The target is an integrase core domain-containing protein from Phenylobacterium sp., and the sequence used may be one domain of it. Integrase core domains are best known from enzymes that insert DNA into other DNA.

Target sequence: MKPDCPGGVVQVDTVFITLAPGRAIKHFTADDPVARWTVAKAAKRATAAAASLFLDKVLAEMPFPVTGIQVDGGSEFKAEFEEACQAKGLALYELPPKSPQLNGAVERCNGVWRYEFYGVYDLPANVEALNPLLDSFQHLYNHHRPHGALAGMTPARYLARLQASVTPPSHMS

The site is formed by two target helices and the loops beside them. One helix contributes Glu116, Phe117 and Val120, and the other runs from Ala129 through Pro132, Leu133, Asp135, Ser136, Phe137, His139 and Leu140 to His143 and His144. Tyr121, Asp122, Leu123, Pro124 and Pro146 lie in loops. The surface is therefore mixed: greasy around Leu133 and Leu140, rich in histidine at one end, and acidic at Glu116 and Asp135.

The binder is a 74-residue minibinder that meets this site with its first two helices.

Starting design: MEFDESKLNESEKDIVEFALKAAKKIKSSEIIDIAGKIILHEFAKTQKDEDAEKSLKYMKRYFYKEVEKIMKSQ

Here is the predicted structure of the unmutated complex.
Amino acid sequence: MKPDCPGGVVQVDTVFITLAPGRAIKHFTADDPVARWTVAKAAKRATAAAASLFLDKVLAEMPFPVTGIQVDGGSEFKAEFEEACQAKGLALYELPPKSPQLNGAVERCNGVWRYEFYGVYDLPANVEALNPLLDSFQHLYNHHRPHGALAGMTPARYLARLQASVTPPSHMS
Amino acid sequence: MEFDESKLNESEKDIVEFALKAAKKIKSSEIIDIAGKIILHEFAKTQKDEDAEKSLKYMKRYFYKEVEKIMKSQ
């Protein structure tokens, strides 16, 4: 689903990252296809409880209201995750199998994480040390990285432009 | 030489300040060095200006000077 505004359908996915033999982590990625805003978190395992904690990070850090979440049918997006979405009033969209065209924004975002972050730096496998470094890259991605999909703008600049052009009337005439 | 923060623009300061948050959380010289590499490498990728080398120099000085303060506080 391609939403009209930021936060309407945030794409969420889990990526398996091998840092070295015997050194692997799970990377949760959220991508807003309108603003190209990302939120991410490394975890040791991709459980439904871990995905629910990641949802809390997404809602806290995306700079716009999030109303819909899109996931694949992964087990981490069941149980506690479904309950969290329901409790928070979020629409939860589960992709049908083999639907790559519906997941393109988060897949492109995953490519950036794989090849520009995990593939470049000598990162620790300890997620408590990894996540502050991941948070730095996330900040650079959203505020300082030019995106071709945004005509060379950063997600932050593009979002500011969208919000300026859509000004809700405060005292309806 | 003493660092002058006025040499950095808002974007450069934001980059360095956010990486310092990571340094404050971990306080490990190894992790701090990785944080510094991330900011310098990512900034260099976005810059094609002749002044980019100067900006990187000031950003690096600012980052490691602040790291020194962080490591001394413990």

All structures and binding effects described here are computed predictions, not laboratory results. Each mutant was compared with the incumbent, the best design up to that point.

### Ile15Met and Lys37Gln

Ile15, on the binder's first helix, rested against the target's Leu140 and His144. Lys37, on the second helix, only grazed the target's Tyr121. The mutant replaced both, Ile15Met keeping an oily side chain and Lys37Gln removing a positive charge.

The pair was predicted to destabilize the complex strongly, and the incumbent stayed. The model gave no reliable placement for the mutant, so the contacts cannot say which replacement mattered.

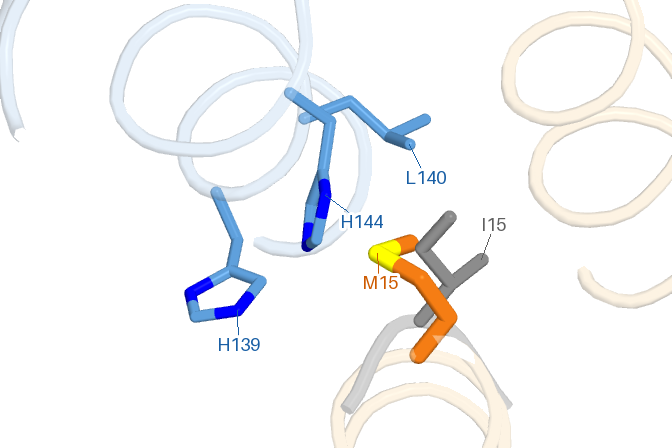
Ile15Met near the target's His139, Leu140 and His144, with the old side chain in gray, the new one in orange and the target's residues in blue. The close-ups each come from a single predicted structure, whose polar contacts are dashed; the discussion ignores those that don't recur across predictions.

### Asp14Tyr and Phe18His

Asp14 and Phe18 sit one turn apart on the first helix. Asp14 hydrogen-bonded to the target's His139 and His144, while Phe18 lay against Asp135, Ser136 and His139. This mutant carried Asp14Tyr and Phe18His.

A strongly destabilized complex was predicted, so neither replacement was kept. No dependable pose emerged. Losing the acidic group that faced two histidines is a plausible cause, though Phe18His changed at the same time.

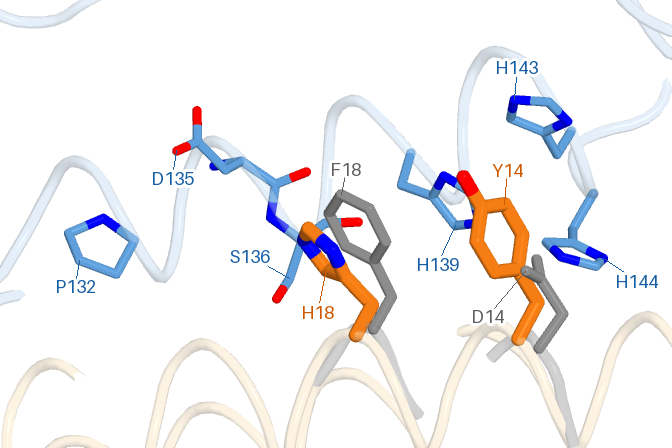
Asp14Tyr and Phe18His, laid onto the earlier design's pose, near the target's Pro132, Asp135, Ser136, His139, His143 and His144.

### Asp14Glu and Ile38Leu

Asp14 was replaced again, this time by Glu, which keeps the negative charge but is longer. Ile38Leu came with it. Ile38, on the second helix, touched the target's Tyr121 and Leu133.

Gentle as both replacements look, the mutant was predicted to destabilize the complex strongly, and it was dropped. With no trustworthy placement, the contacts do not explain why; the longer acid may have fitted poorly against the histidines.

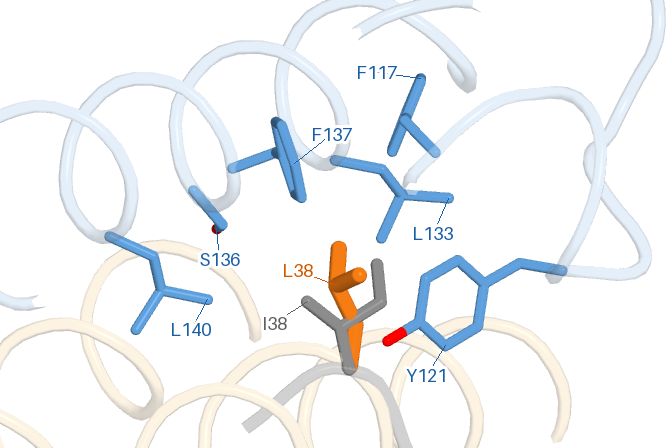
Ile38Leu near the target's Phe117, Tyr121, Leu133, Ser136, Phe137 and Leu140.

### Ala22Met and Glu42Thr

Ala22, on the first helix, touched the target's Pro132. Glu42, on the second, hydrogen-bonded to Tyr121 and lay against Phe137 and Leu140, although its charge sat close to the like charge of the target's Glu116. The mutant combined Ala22Met with Glu42Thr.

It was predicted to destabilize the complex, by a plain rather than a large margin, and the incumbent held. Met22 still touched Pro132. Thr42 kept only Leu140, losing the hydrogen bond to Tyr121 and the contact with Phe137, probably because threonine is shorter.

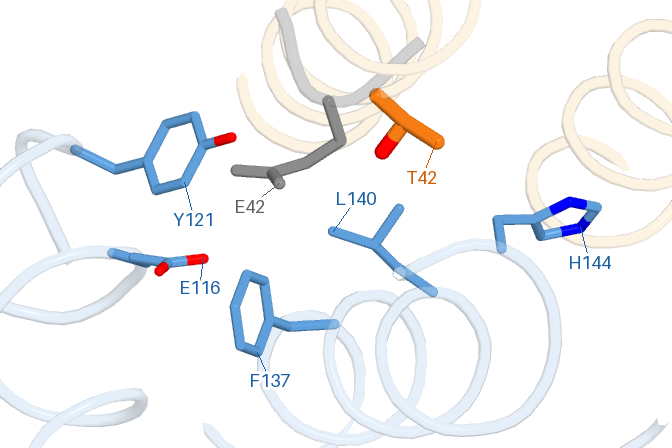
Glu42Thr near the target's Glu116, Tyr121, Phe137, Leu140 and His144.

### Asp14Asn and Lys25Met

Asp14Asn kept nearly the same size while removing the charge that faced the target's His139 and His144. Lys25Met, at the end of the first helix, exchanged a charged chain for an oily one where Lys25 lay against Pro132.

Again the complex was predicted to be strongly destabilized, and both positions reverted. The model offered no firm placement. Loss of the negative charge beside the histidines may have contributed, but Lys25Met cannot be cleared.

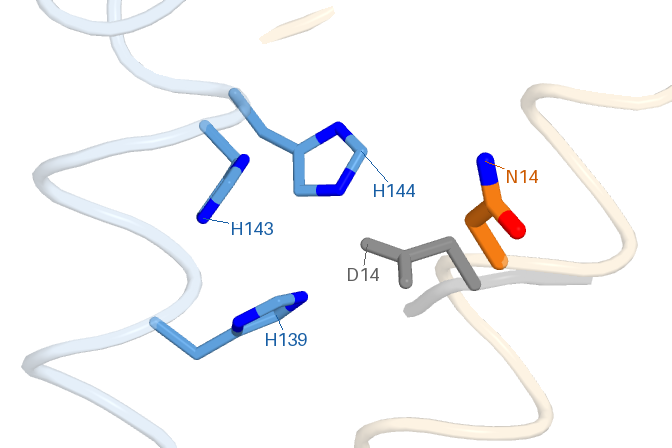
Asp14Asn, laid onto the earlier design's pose, near the target's His139, His143 and His144.

### Phe18Trp and Lys25Trp

Here two tryptophans entered the first helix. Phe18Trp enlarged the aromatic ring that met the target's Asp135, Ser136 and His139, and Lys25Trp put a bulky ring in place of the lysine beside Pro132.

This mutant was predicted to destabilize the complex strongly and went no further. Its pose was too uncertain to read contacts from. Excess bulk is one possible reason, and the loss of a positive charge near Asp135 is another.

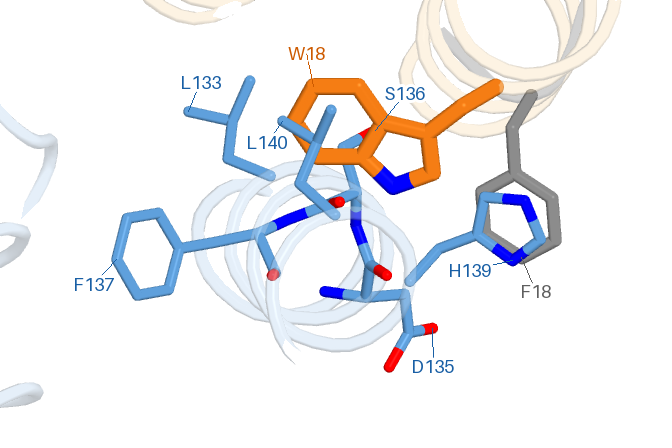
Phe18Trp, laid onto the earlier design's pose, near the target's Leu133, Asp135, Ser136, Phe137, His139 and Leu140.

### Lys37Met and His41Phe

Both replacements fell on the second helix, near the target's Tyr121. Lys37 made only marginal contact with that tyrosine, while His41 rested against it. Lys37Met and His41Phe made this edge of the binder oilier.

The prediction was a strongly destabilized complex, leaving the incumbent in place. No reliable interface was modelled, and the earlier contacts alone do not account for so large an effect.

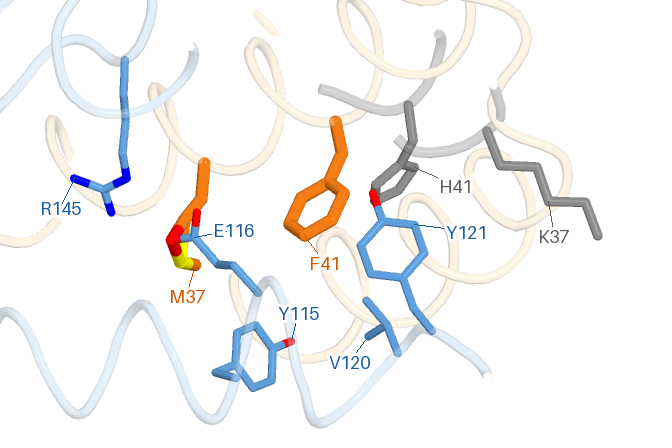
His41Phe and Lys37Met near the target's Tyr115, Glu116, Val120, Tyr121 and Arg145.

### Ile15Met and Phe18His

Two replacements seen before, each then with a different partner, were now joined. Ile15 touched the target's Leu140 and His144; Phe18 lay against Asp135, Ser136 and His139.

Together they were predicted to stabilize the complex, and this mutant became the incumbent, with Met15 and His18 carried forward. Met15 kept both of its predecessor's contacts. His18 hydrogen-bonded to His139 and rested against it, while its backbone hydrogen-bonded to Ser136. A polar ring probably suits this spot better than a purely oily one, but the credit belongs to the pair.

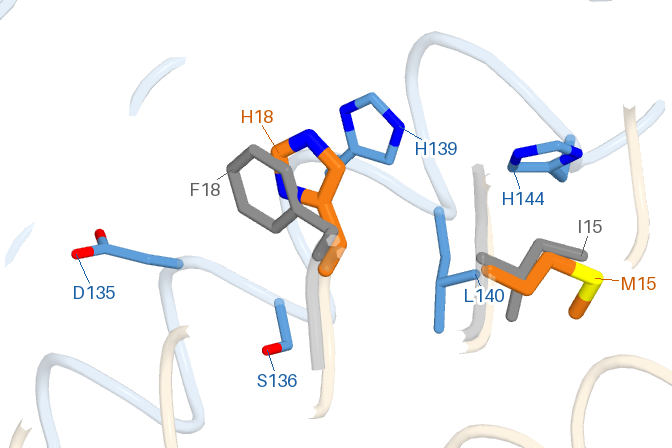
Phe18His and Ile15Met near the target's Asp135, Ser136, His139, Leu140 and His144.

### Ala35Leu and Lys37Ala

Ala35, on the second helix, only brushed the target's Leu133, and Lys37 had its slight contact with Tyr121. The mutant enlarged the first with Ala35Leu and cut back the second with Lys37Ala.

It was predicted to destabilize the complex strongly, so Ala35 and Lys37 returned. The binding pose could not be placed with confidence. Leucine may have been too large for a position so near the target, but Lys37Ala was not tested apart from it.

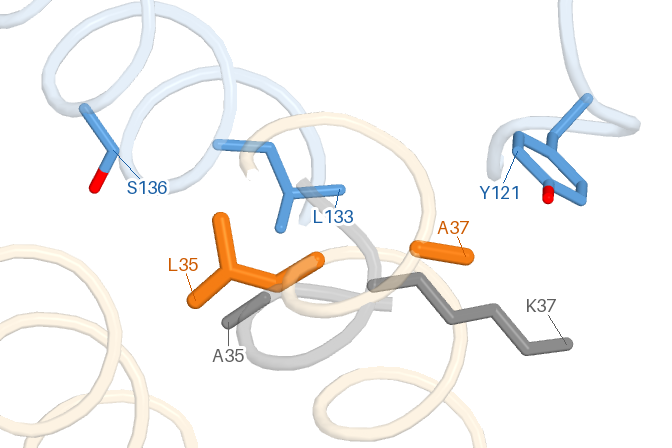
Ala35Leu and Lys37Ala near the target's Tyr121, Leu133 and Ser136.

### Asp14His and Lys25Val

Asp14 still hydrogen-bonded to the target's His139 and His144. In the current incumbent, Lys25 formed a salt bridge with Asp135 as well as touching Pro132. Asp14His and Lys25Val replaced both charged residues.

Strong destabilization was predicted, and the charges were restored. This time the contacts were visible: His14 hardly reached His139, Val25 kept Pro132 but lost the salt bridge, and the binder's Thr46 let go of Pro146. Losing two well-matched charges is the likeliest reason.

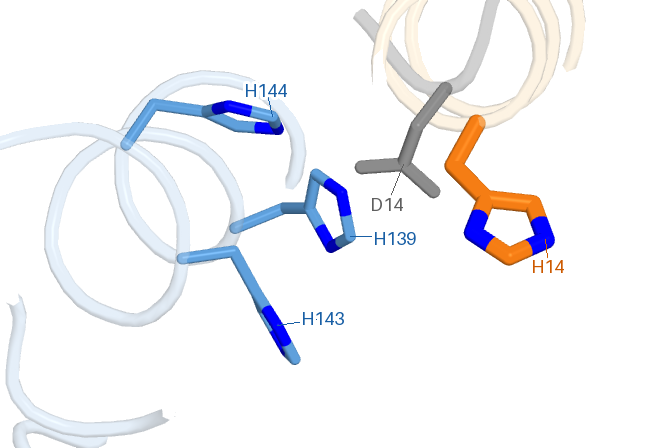
Asp14His near the target's His139, His143 and His144.

### Ile34Trp and Ile38Trp

Ile34 and Ile38 sit one turn apart on the second helix. Both rested against the target's Leu133, and Ile38 also met Tyr121. The mutant made each a tryptophan.

The complex was predicted to be strongly destabilized, and both isoleucines stayed. No firm pose was found, perhaps because two large rings were too bulky for this oily contact.

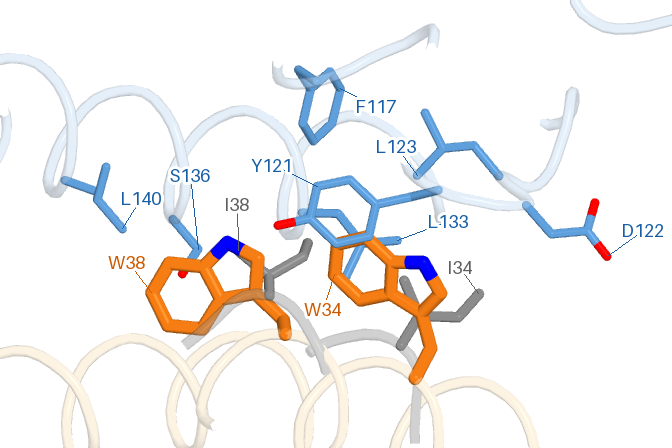
Ile38Trp and Ile34Trp near the target's Phe117, Tyr121, Asp122, Leu123, Leu133, Ser136 and Leu140.

### Ile31Ala and Ile34Val

The next mutant trimmed the second helix. Ile31 touched the target's Pro124, Ala129 and Leu133, and Ile34 touched Leu133. Ile31Ala and Ile34Val made both smaller.

They were predicted to stabilize the complex by a large margin, and both were carried forward in a new incumbent. Ala31 kept only faint contact with its three former neighbors, while Val34 held Leu133. Elsewhere, the binder's Ile26 exchanged Ala129 for Leu133, and Ile39 gained Leu140. Less bulk may have let these neighbors settle closer, though the two replacements were never separated.

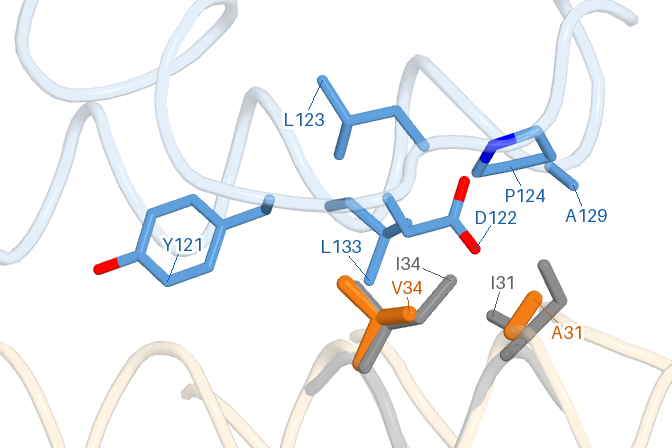
Ile34Val and Ile31Ala near the target's Tyr121, Asp122, Leu123, Pro124, Ala129 and Leu133.

### Asp33Lys and Ala35Leu

Asp33, on the second helix, had no steady contact with the target, and Ala35 only skimmed Leu133. Asp33Lys reversed a charge, while Ala35Leu returned with a new partner.

The mutant was predicted to destabilize the complex strongly, and the incumbent survived. Leu35 did gain a fuller contact with Leu133, and Lys33 still touched nothing steadily. The added contact therefore did not pay, and the contacts do not show why.

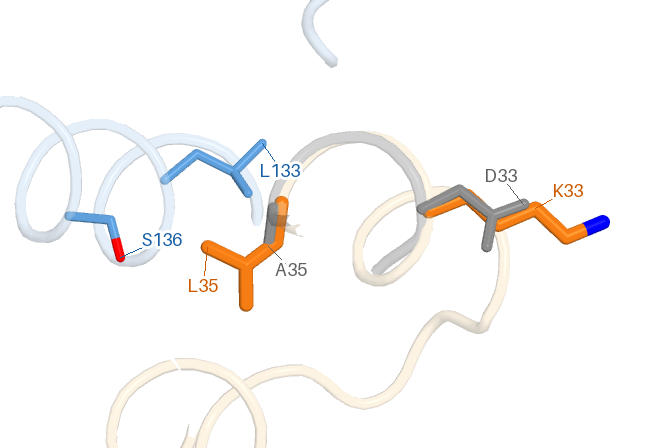
Ala35Leu and Asp33Lys near the target's Leu133 and Ser136.

### Met15Asn and Ile39His

Met15 touched the target's Leu140 and His144, and Ile39 touched Leu140. Met15Asn and Ile39His made both positions polar.

Strong destabilization was predicted, and neither was kept. Asn15 hydrogen-bonded to His144 and His39 to Ser136, but both lost Leu140. The binder's Ser11 also lost its hydrogen bond to His144, and His41 its contact with Tyr121. New contacts from Val34 and Ile38 did not compensate. Polar groups probably serve the oily Leu140 poorly.

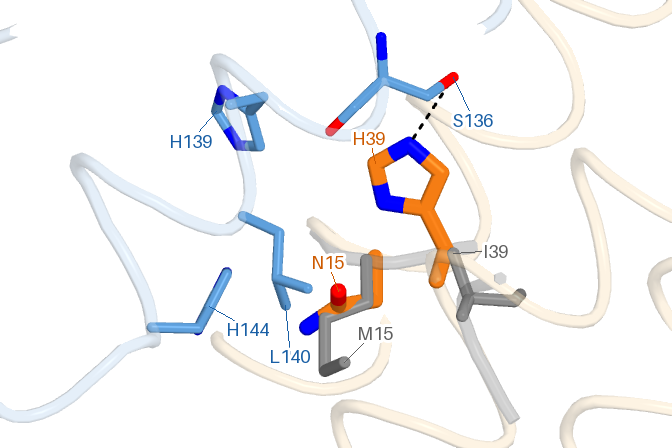
Ile39His and Met15Asn near the target's Ser136, His139, Leu140 and His144.

### His18Leu and Glu42Leu

His18 hydrogen-bonded to the target's His139. Glu42 hydrogen-bonded to Tyr121 and lay against Phe137 and Leu140, still close to Glu116. His18Leu and Glu42Leu made both oily.

The mutant was predicted to destabilize the complex strongly, and both polar residues remained. No dependable pose was available, but leucine cannot supply either side-chain hydrogen bond, a likely part of the loss.

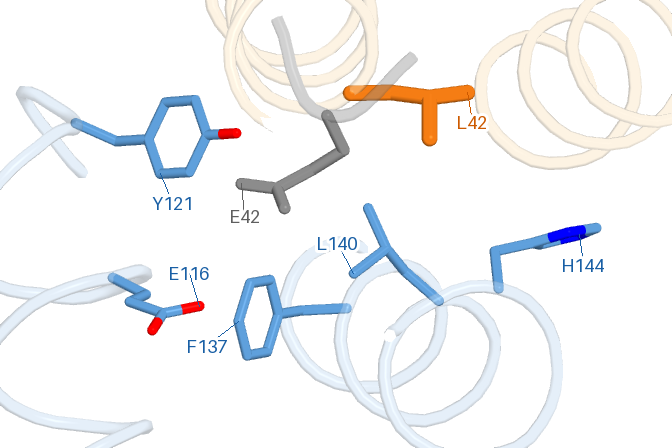
Glu42Leu near the target's Glu116, Tyr121, Phe137, Leu140 and His144.

### The final design

The best design overall was the incumbent carrying Ile15Met, Phe18His, Ile31Ala and Ile34Val, predicted to bind far better than the start.

Final design: MEFDESKLNESEKDMVEHALKAAKKIKSSEAIDVAGKIILHEFAKTQKDEDAEKSLKYMKRYFYKEVEKIMKSQ

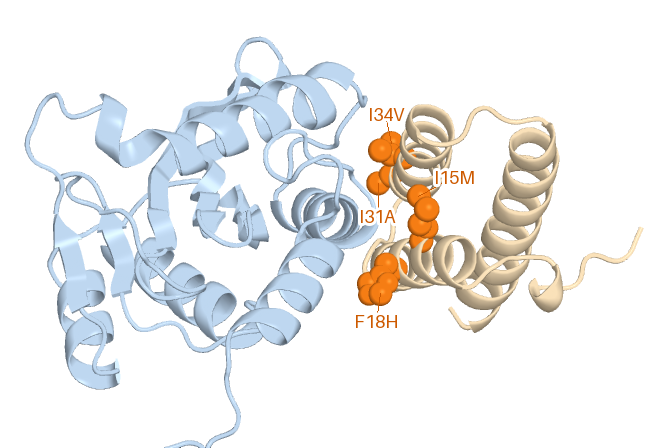
The whole final complex, with the target in pale blue, the binder in pale orange and the side chains that differ from the start as orange spheres.

### What this target wants from a binder

The predictions favor an acidic residue at binder position 14, facing the target's His139 and His144. Asp did best there; Tyr, Glu, Asn and His all lost, though always alongside another replacement. Position 18 suited His, which can hydrogen-bond to His139, but His failed there when paired with Asp14Tyr.

Around Leu133 and Leu140, the predictions favor oily side chains of modest size: Met15, Val34, Ile38 and Ile39, with a small Ala31. Large rings at 34 and 38, and polar groups at 15 and 39, came out badly as pairs. Ala35 is best left small, since Leu lost with two different partners.

Lys25 is worth keeping near Pro132 and Asp135, as is Glu42 for its hydrogen bond to Tyr121. Lys45, never changed, formed a salt bridge with Glu116. Lys37 touched little, yet every mutant that replaced it lost, so it too is safer kept. What to avoid, on these predictions, is added bulk along the second helix, oily replacements for the polar residues that meet His139 and Tyr121, and the loss of charges that already have a partner.